An arginine on a helix, with a second arginine one turn along, marks this site on the EthD domain-containing protein of a Rhodospirillaceae bacterium. The binder is a nanobody, numbered sequentially along its chain. All structures and outcomes here come from computed models of the complex, not from measurement.

The target: MLTLVFCLRRRPELSREEFQRYWRENHGPLMKSNMQAFDARKYQQWHTMGGPDADRIMYSRGGSDDYDGVAVVWWDDLAHFVAATGTDDGRVAGREMYKDELNFIDLENSPIFMTEVGYEATGVGGTDGADGAASL

The starting nanobody, our first incumbent: EVKLVESGGGLVQPGGSLRLSCAASGSTIRGLDVGWYRQTPGKQRDLVADISAFIFLYYGDSVKGRFTISRDNTKNTVYLQMNSLKPEDTAVYYCYGMDALDEEYWGQGTQVTVSS

Here is the predicted structure of the unmutated complex.
């Protein structure tokens, strides 16, 4: 699986709440309507959390800059991404998404890049009920 | 006012290569969909390649694998690298840009001639 990762910073005139609301309520549905044109397998919005516990995590490495969220889009592989987005439908959808991004994203300070899974581990005793007992 | 100026056209033998350049002024190309069209006499302009939302690459079927579009934001310039040129690639090549308001900008065109 290939993932496109977009680490988002809001335009300076927006609060984080205003940014995340627009993203969820306007941009999210727009991306959903264009999923077929991109032949995208999955789309998720990861909204940055606030509060004392989140702040403790955020400052744990000495950093002071966070993103307002992370968008993640999945394709099968790089060849799939290139073929699907290089169509007339993909070209039109890409333009539409870009134009909407200008409404709420500080594009110059929002890095976008491709990733693939380099390592994966699954925890024991999650919600899978590994010992047959009901998990909460 | 956005202005686009092409360069790099000329006469080349079949199998040869050319690199077209399109220098922009009056605005950064970072905010534009940018690309190349070509036109032969008596026909409409055909889309050769473009960069949509500056990440999505499109190539016409007749040029896939032979042509490469790229951009250099530091020079405010778009390139079309044309390899393995064929007589059928003979045309006037136009740089174009389109902003978020759907305003189109066109260069003057540069002649590419592929002939023995």
């Amino acid at each position: 699986m290939l993932t496109l990762v977009f680490c988002l910073r809001r335009r300076p005139e927006l609060s984080r709440e205003e940014f995340q609301r627009y993203w969820r309520e306007n941009h999210g549905p727009l991306m959903k309507s264009n999923m077929q044109a991109f032949d995208a397998r999955k789309y998720q919005q990861w909204h940055t959390m606030g509060g004392p516990d989140a702040d403790r995590i955020m400052y744990s490495r000495g950093g002071s800059d966070d993103y307002d969220g992370v968008a993640v889009v999945w394709w099968d592989d790089l060849a799939h991404f290139v073929a699907a987005t290089g169509t007339d439908d993909g070209r039109v959808a890409g333009r539409e998404m870009y134009k909407d991004e200008l409404n709420f994203i500080d594009l110059e300070n929002s890095p976008i890049f491709m990733t693939e899974v380099g390592y994966e581990a699954t925890g024991v005793g999650g919600t899978d009920g590994a010992d047959g007992a009901a998990s909460l | 006012e956005v202005k686009l100026v092409e360069s790099g056209g000329g006469l080349v033998q079949p199998g040869g290569s050319l690199r077209l350049s399109c220098a922009a002024s009056g605005s950064t190309i970072r905010g534009l969909d940018v690309g190349w069209y070509r036109q032969t006499p008596g026909k409409q302009r055909d889309l050769v390649a473009d960069i949509s939302a500056f990440i999505f690459l499109y190539y016409g079927d007749s040029v896939k694998g032979r042509f490469t579009i790229s951009r250099d934001n530091t020079k405010n310039t778009v390139y079309l690298q044309m390899n393995s040129l064929k007589p059928e690639d003979t045309a006037v090549y136009y740089c174009y840009g389109m902003d978020a308001l759907d305003e189109e900008y066109w260069g003057q065109g540069t002649q590419v001639t592929v002939s023995s």

Each candidate mutates the incumbent, the best design so far, and is compared with it. Mutations are always in the binder, and three-letter names denote target residues unless marked otherwise.

We begin in CDR2 with isoleucine 55 to leucine, phenylalanine 56 to tyrosine and tyrosine 58 to glutamine. Position 55 has no steady contact, 56 rests against Phe38, Phe81, Thr85 and Gly94, and 58 lies on Thr87 and Arg91. The combination is predicted to be harmful. No reliable pose emerges, so the blame cannot be assigned.

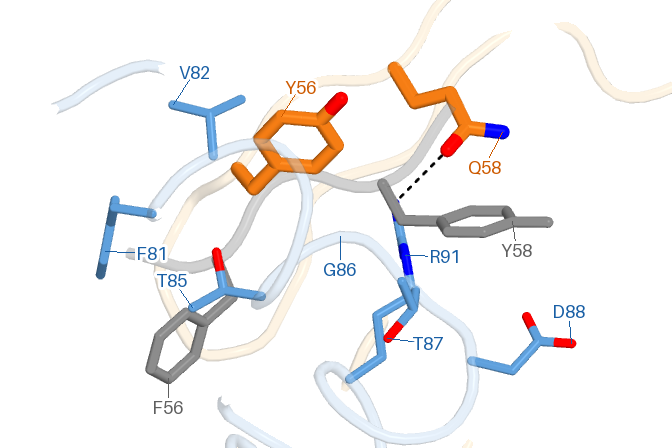
Tyrosine 56 and glutamine 58 near Phe81, Thr85 and Arg91, with old side chains gray, new ones orange and target residues blue. Only one of the repeated predictions is pictured each time, with dashes for its possible hydrogen bonds; a bond that most other predictions lack is treated as absent in the text.

Now take tyrosine 58 to phenylalanine alone, at the contact with Thr87 and Arg91. This is predicted to be harmless, without being a gain. The ring keeps both partners and adds Gly86 and Asp88, so the hydroxyl seems dispensable here.

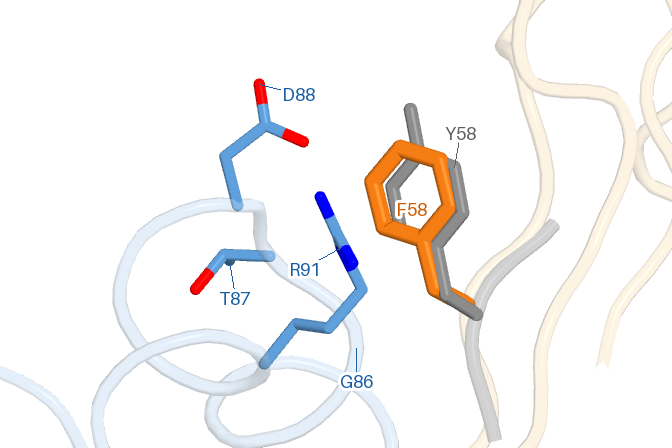
Phenylalanine 58 with Gly86, Thr87, Asp88 and Arg91.

Phenylalanine 56 to histidine changes the ring facing Phe38 and Phe81. The prediction is that it is harmful, and the binder's placement becomes uncertain. A smaller, polar ring probably suits this greasy patch poorly.

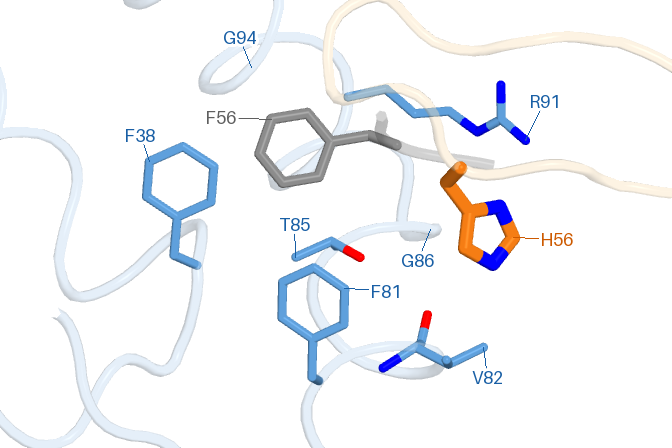
Histidine 56 with Phe38, Phe81 and Thr85.

The next candidate combines aspartate 33 to tyrosine, aspartate 50 to tyrosine, phenylalanine 56 to lysine and tyrosine 58 to serine. The aspartates form salt bridges with Arg95 and Arg91 respectively, and the rings cover Phe81 and Thr87. Together these are predicted to be harmful. There is no dependable pose, plausibly because both charge pairing and aromatic packing are removed.

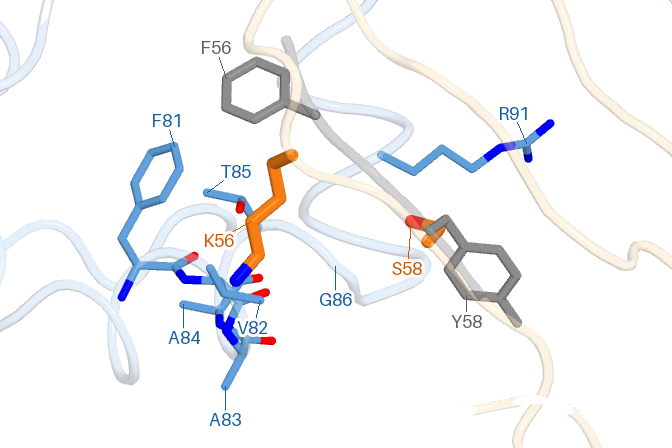
Lysine 56 and serine 58, laid onto the earlier pose, near Phe81, Thr85 and Arg91.

In CDR3, methionine 98 to leucine alters a side chain lying against Arg95. It is predicted to be neutral. Leucine makes the same contact, suggesting that either can cover the arginine's hydrocarbon stem.

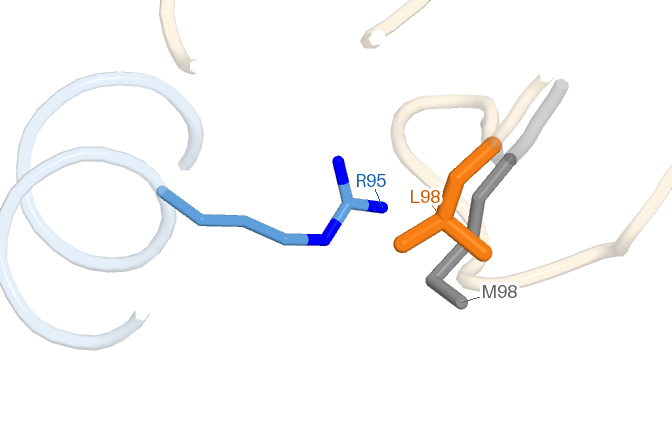
Leucine 98 beside Arg95.

Methionine 98 to leucine returns with phenylalanine 54 to tyrosine and alanine 100 to valine. Position 54 touches Tyr98, while the alanine only grazes Arg95, Lys99 and Leu102. The set is predicted to be harmless, and the incumbent stays. Valine reaches Tyr98 and Leu102, but position 54 loses steady contact, so gain and loss may cancel.

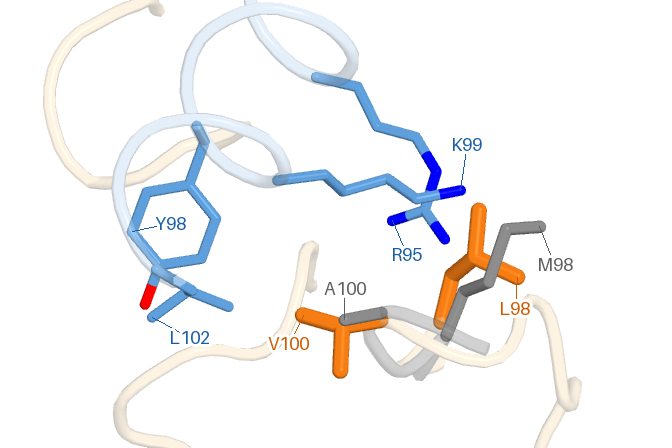
Valine 100 and leucine 98 with Arg95, Tyr98 and Leu102.

Consider aspartate 33 to glutamate, alanine 53 to leucine, tyrosine 58 to asparagine and alanine 100 to tryptophan. The old residues respectively pair with Arg95, touch Tyr98, cover Arg91 and brush Leu102. Little changes overall: the mutations are predicted to be neutral. In a shifted pose, glutamate bridges both arginines, leucine meets Arg95 and Tyr98, and tryptophan covers Tyr98, Lys99 and Leu102. These gains may offset asparagine's faint contact with Arg91.

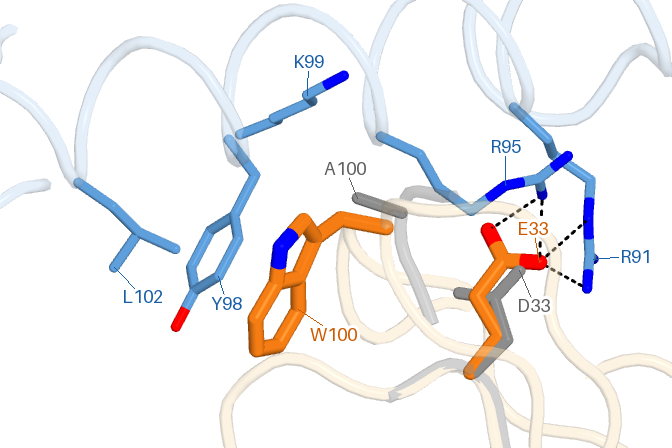
Tryptophan 100 and glutamate 33 with Arg91, Arg95 and Tyr98, the old binder laid onto the new pose.

Another candidate makes phenylalanine 54 to leucine, phenylalanine 56 to leucine and tyrosine 96 to tryptophan. The phenylalanines touch Tyr98 and the Phe81 patch, and position 96 has no steady partner. This too is predicted to be harmless, and is not kept. The binder shifts, with leucine 54 taking over Phe38, Thr85 and Gly94 while leucine 56 retains Phe81. The patch stays under nonpolar cover, which may explain the tolerance.

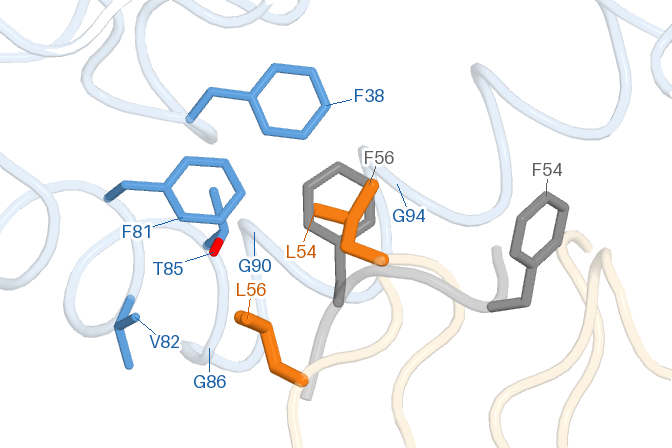
Leucines 54 and 56 with Phe38, Phe81, Thr85 and Gly94.

Aspartate 50 to glycine removes a side chain that lies against Arg91 and pairs with its charge. The deletion is predicted to be harmful. The model no longer settles on a pose, which suggests that this pairing anchors the binder.

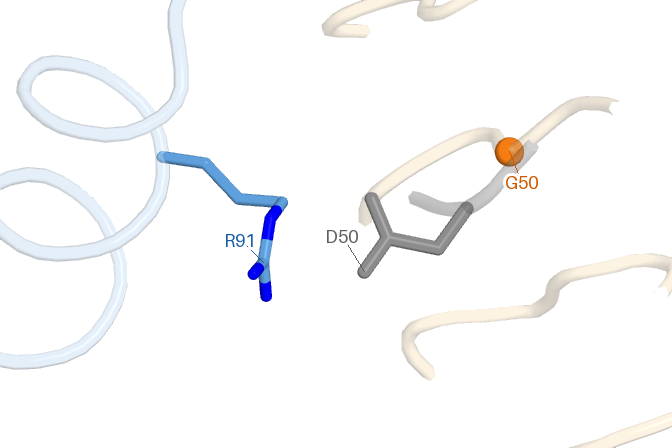
Glycine 50 opposite Arg91.

Next come glycine 31 to leucine, aspartate 33 to valine, tyrosine 58 to serine and aspartate 99 to glutamate. Position 31 skims Tyr98 and 58 covers Thr87 and Arg91, while Arg95 pairs with 33 and hydrogen-bonds to the backbone of 99. The group is predicted to be harmful. Without a trustworthy pose, the lost acid at 33 is only one suspect.

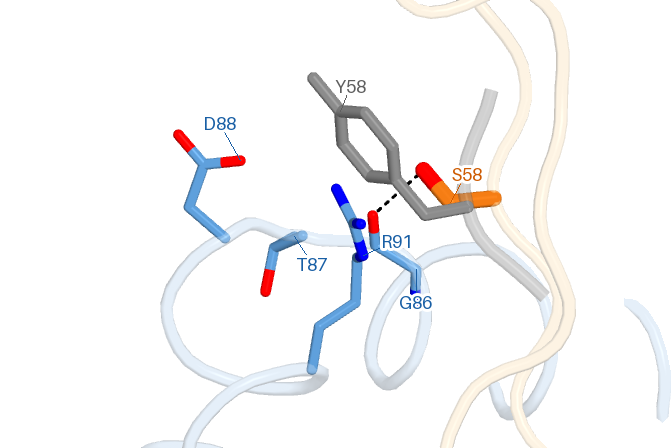
Serine 58 near Thr87, Asp88 and Arg91.

Now combine aspartate 50 to glutamate, serine 52 to asparagine, phenylalanine 54 to tyrosine and methionine 98 to leucine. These positions hold, in order, Arg91's charge, its backbone, Tyr98 and Arg95. The candidate is predicted to be helpful and becomes the incumbent. Positions 50, 52 and 98 keep those partners, while tyrosine 54 nestles among Gly94, Met97, Tyr98 and Glu101. Elsewhere, the binder's Arg30 pairs with Glu108 and its Ile55 meets Leu4. The same tyrosine found no steady contact earlier, so its fit probably depends on the accompanying mutations.

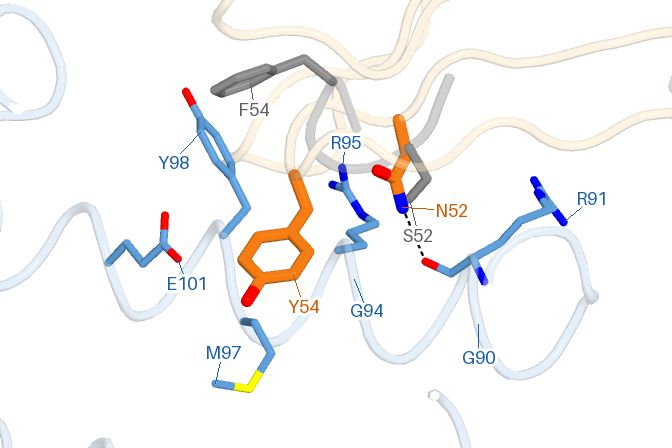
Tyrosine 54 and asparagine 52 with Arg91, Met97, Tyr98 and Glu101, the old binder laid onto the new pose.

From here, try aspartate 33 to tyrosine, tyrosine 54 to phenylalanine and phenylalanine 56 to isoleucine. They affect the Arg95 salt bridge, the contact around Met97 and the Phe81 patch. The result is predicted to be very harmful. No convincing pose remains, and any of the three could be responsible.

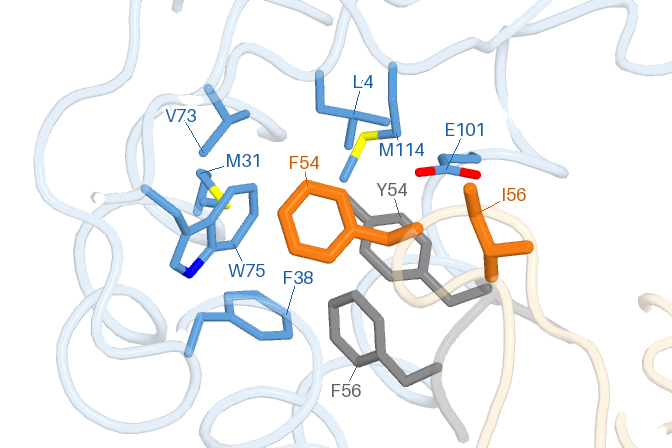
Phenylalanine 54 and isoleucine 56 near Leu4, Phe38 and Glu101.

Glycine 31 to histidine, isoleucine 55 to glycine and alanine 100 to valine replace a glancing contact with Tyr98, packing against Leu4 and a light touch on Lys99 and Leu102. They are predicted to be very helpful, and all are carried forward. Histidine hydrogen-bonds to Tyr98 and Glu108, valine packs against Tyr98, Lys99 and Leu102, and glycine has no steady partner. The binder's Tyr54 now reaches Phe6 and hydrogen-bonds to Glu101 and the Tyr98 backbone. Its Asn52 releases Arg91, and its Phe56 leaves Phe38 and Gly94. Closer fitting around Tyr98 may explain the gain, though no single mutation can claim it.

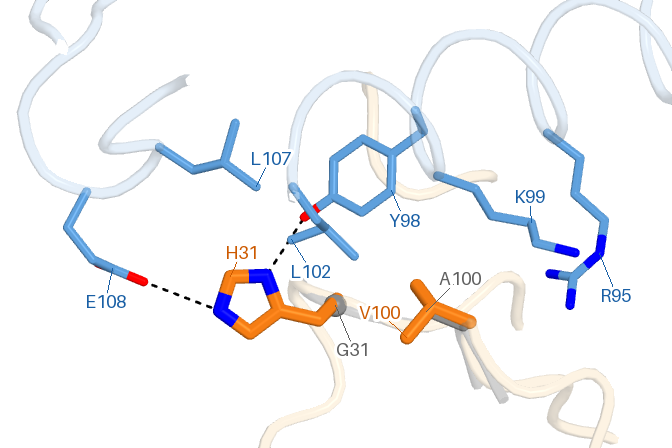
Valine 100 and histidine 31 with Tyr98, Lys99, Leu102 and Glu108.

The following candidate carries aspartate 33 to glutamate, phenylalanine 56 to isoleucine, leucine 98 to phenylalanine and leucine 101 to methionine. Positions 33 and 98 engage Arg95, 56 now touches Leu4, Phe81 and Thr85, and 101 has no steady contact. This set is predicted to be strongly harmful, leaving the pose unresolved. Glutamate 33 was tolerated before, so suspicion leans toward the lost ring at 56 or the added bulk at 98.

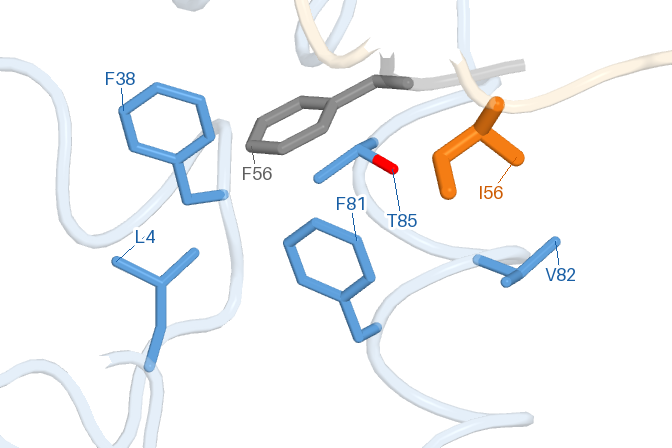
Isoleucine 56 with Leu4, Phe81 and Thr85.

Alanine 53 to proline changes one small residue against Tyr98. It is predicted to be helpful, giving a new incumbent. The contact is unchanged and does not explain the gain; proline may stiffen CDR2 in a suitable shape.

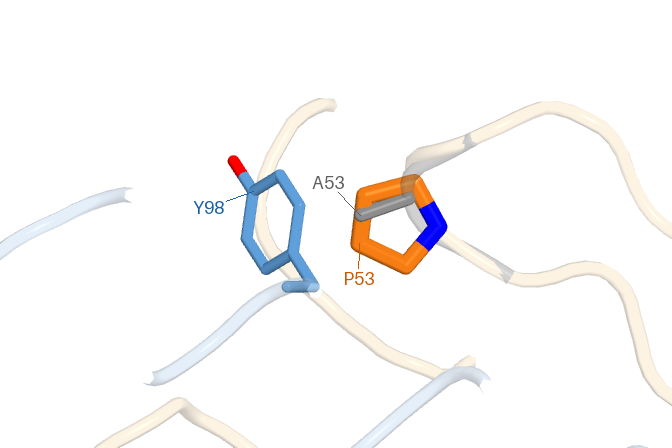
Proline 53 beside Tyr98.

Then come arginine 30 to glutamate, tyrosine 58 to glycine and valine 100 to isoleucine. The arginine pairs with Glu108, the tyrosine covers Thr87 and Arg91 and hydrogen-bonds to Asp88, and the valine meets Tyr98, Lys99 and Leu102. The trio is predicted to be severely harmful. No credible pose survives, perhaps because an acid now faces Glu108 and the ring at 58 is gone.

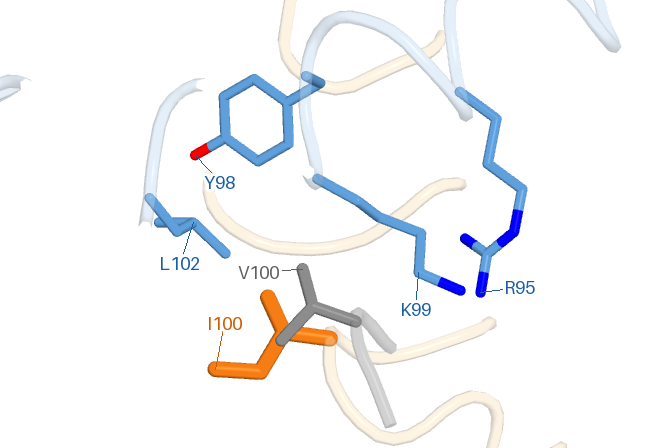
Isoleucine 100, laid onto the earlier pose, near Tyr98, Lys99 and Leu102.

Phenylalanine 56 to tyrosine, by itself, adds a hydroxyl to the ring touching Leu4, Phe81 and Thr85. It is predicted to be very harmful. Tyrosine keeps Phe81 and Thr85 but loses Leu4, while the binder's Leu47 leaves Arg91 and its Tyr54 leaves Phe6. The nonpolar patch probably cannot accommodate the hydroxyl without disturbing the wider interface.

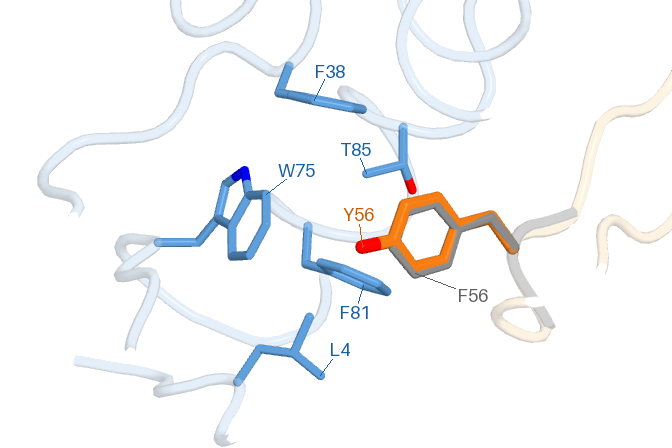
Tyrosine 56 with Leu4, Phe38, Trp75, Phe81 and Thr85.

The best design is therefore the incumbent with proline 53, predicted to be far better than the start and modelled with a confident interface. It also carries histidine 31, glutamate 50, asparagine 52, tyrosine 54, glycine 55, leucine 98 and valine 100.

Its sequence: EVKLVESGGGLVQPGGSLRLSCAASGSTIRHLDVGWYRQTPGKQRDLVAEINPYGFLYYGDSVKGRFTISRDNTKNTVYLQMNSLKPEDTAVYYCYGLDVLDEEYWGQGTQVTVSS

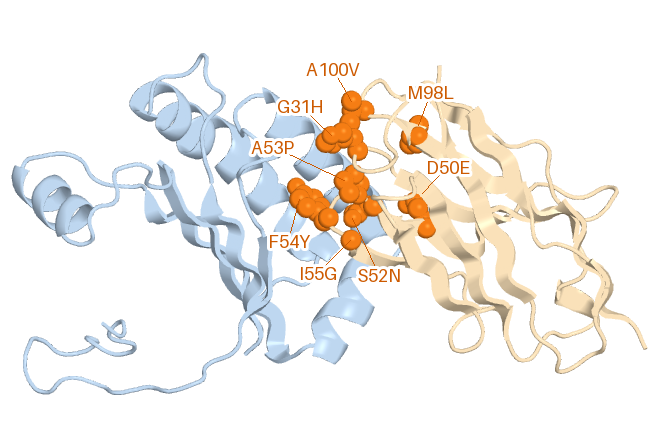
The final complex, with the target pale blue, the binder pale orange and side chains that differ from the start as orange spheres.

What does this target want? The predictions favor acids facing its basic helix: binder position 50 for Arg91, 33 for Arg95, and 102 for Arg95 and Lys99, with leucine or methionine at 98 against Arg95. Around Tyr98 they favor proline at 53 and, as parts of successful combinations, histidine at 31, valine at 100 and a tyrosine at 54 that bonds to Glu101. Arginine 30 complements Glu108, an aromatic ring at 58 covers Thr87 and Arg91, and phenylalanine at 56 fits Leu4 and Phe81. The clearest things to avoid are stripping the acid from 50 and placing a polar ring at 56. Losing the acid at 33 or shrinking 58 to serine or glycine also looks unfavorable, though those mutations appear only alongside others.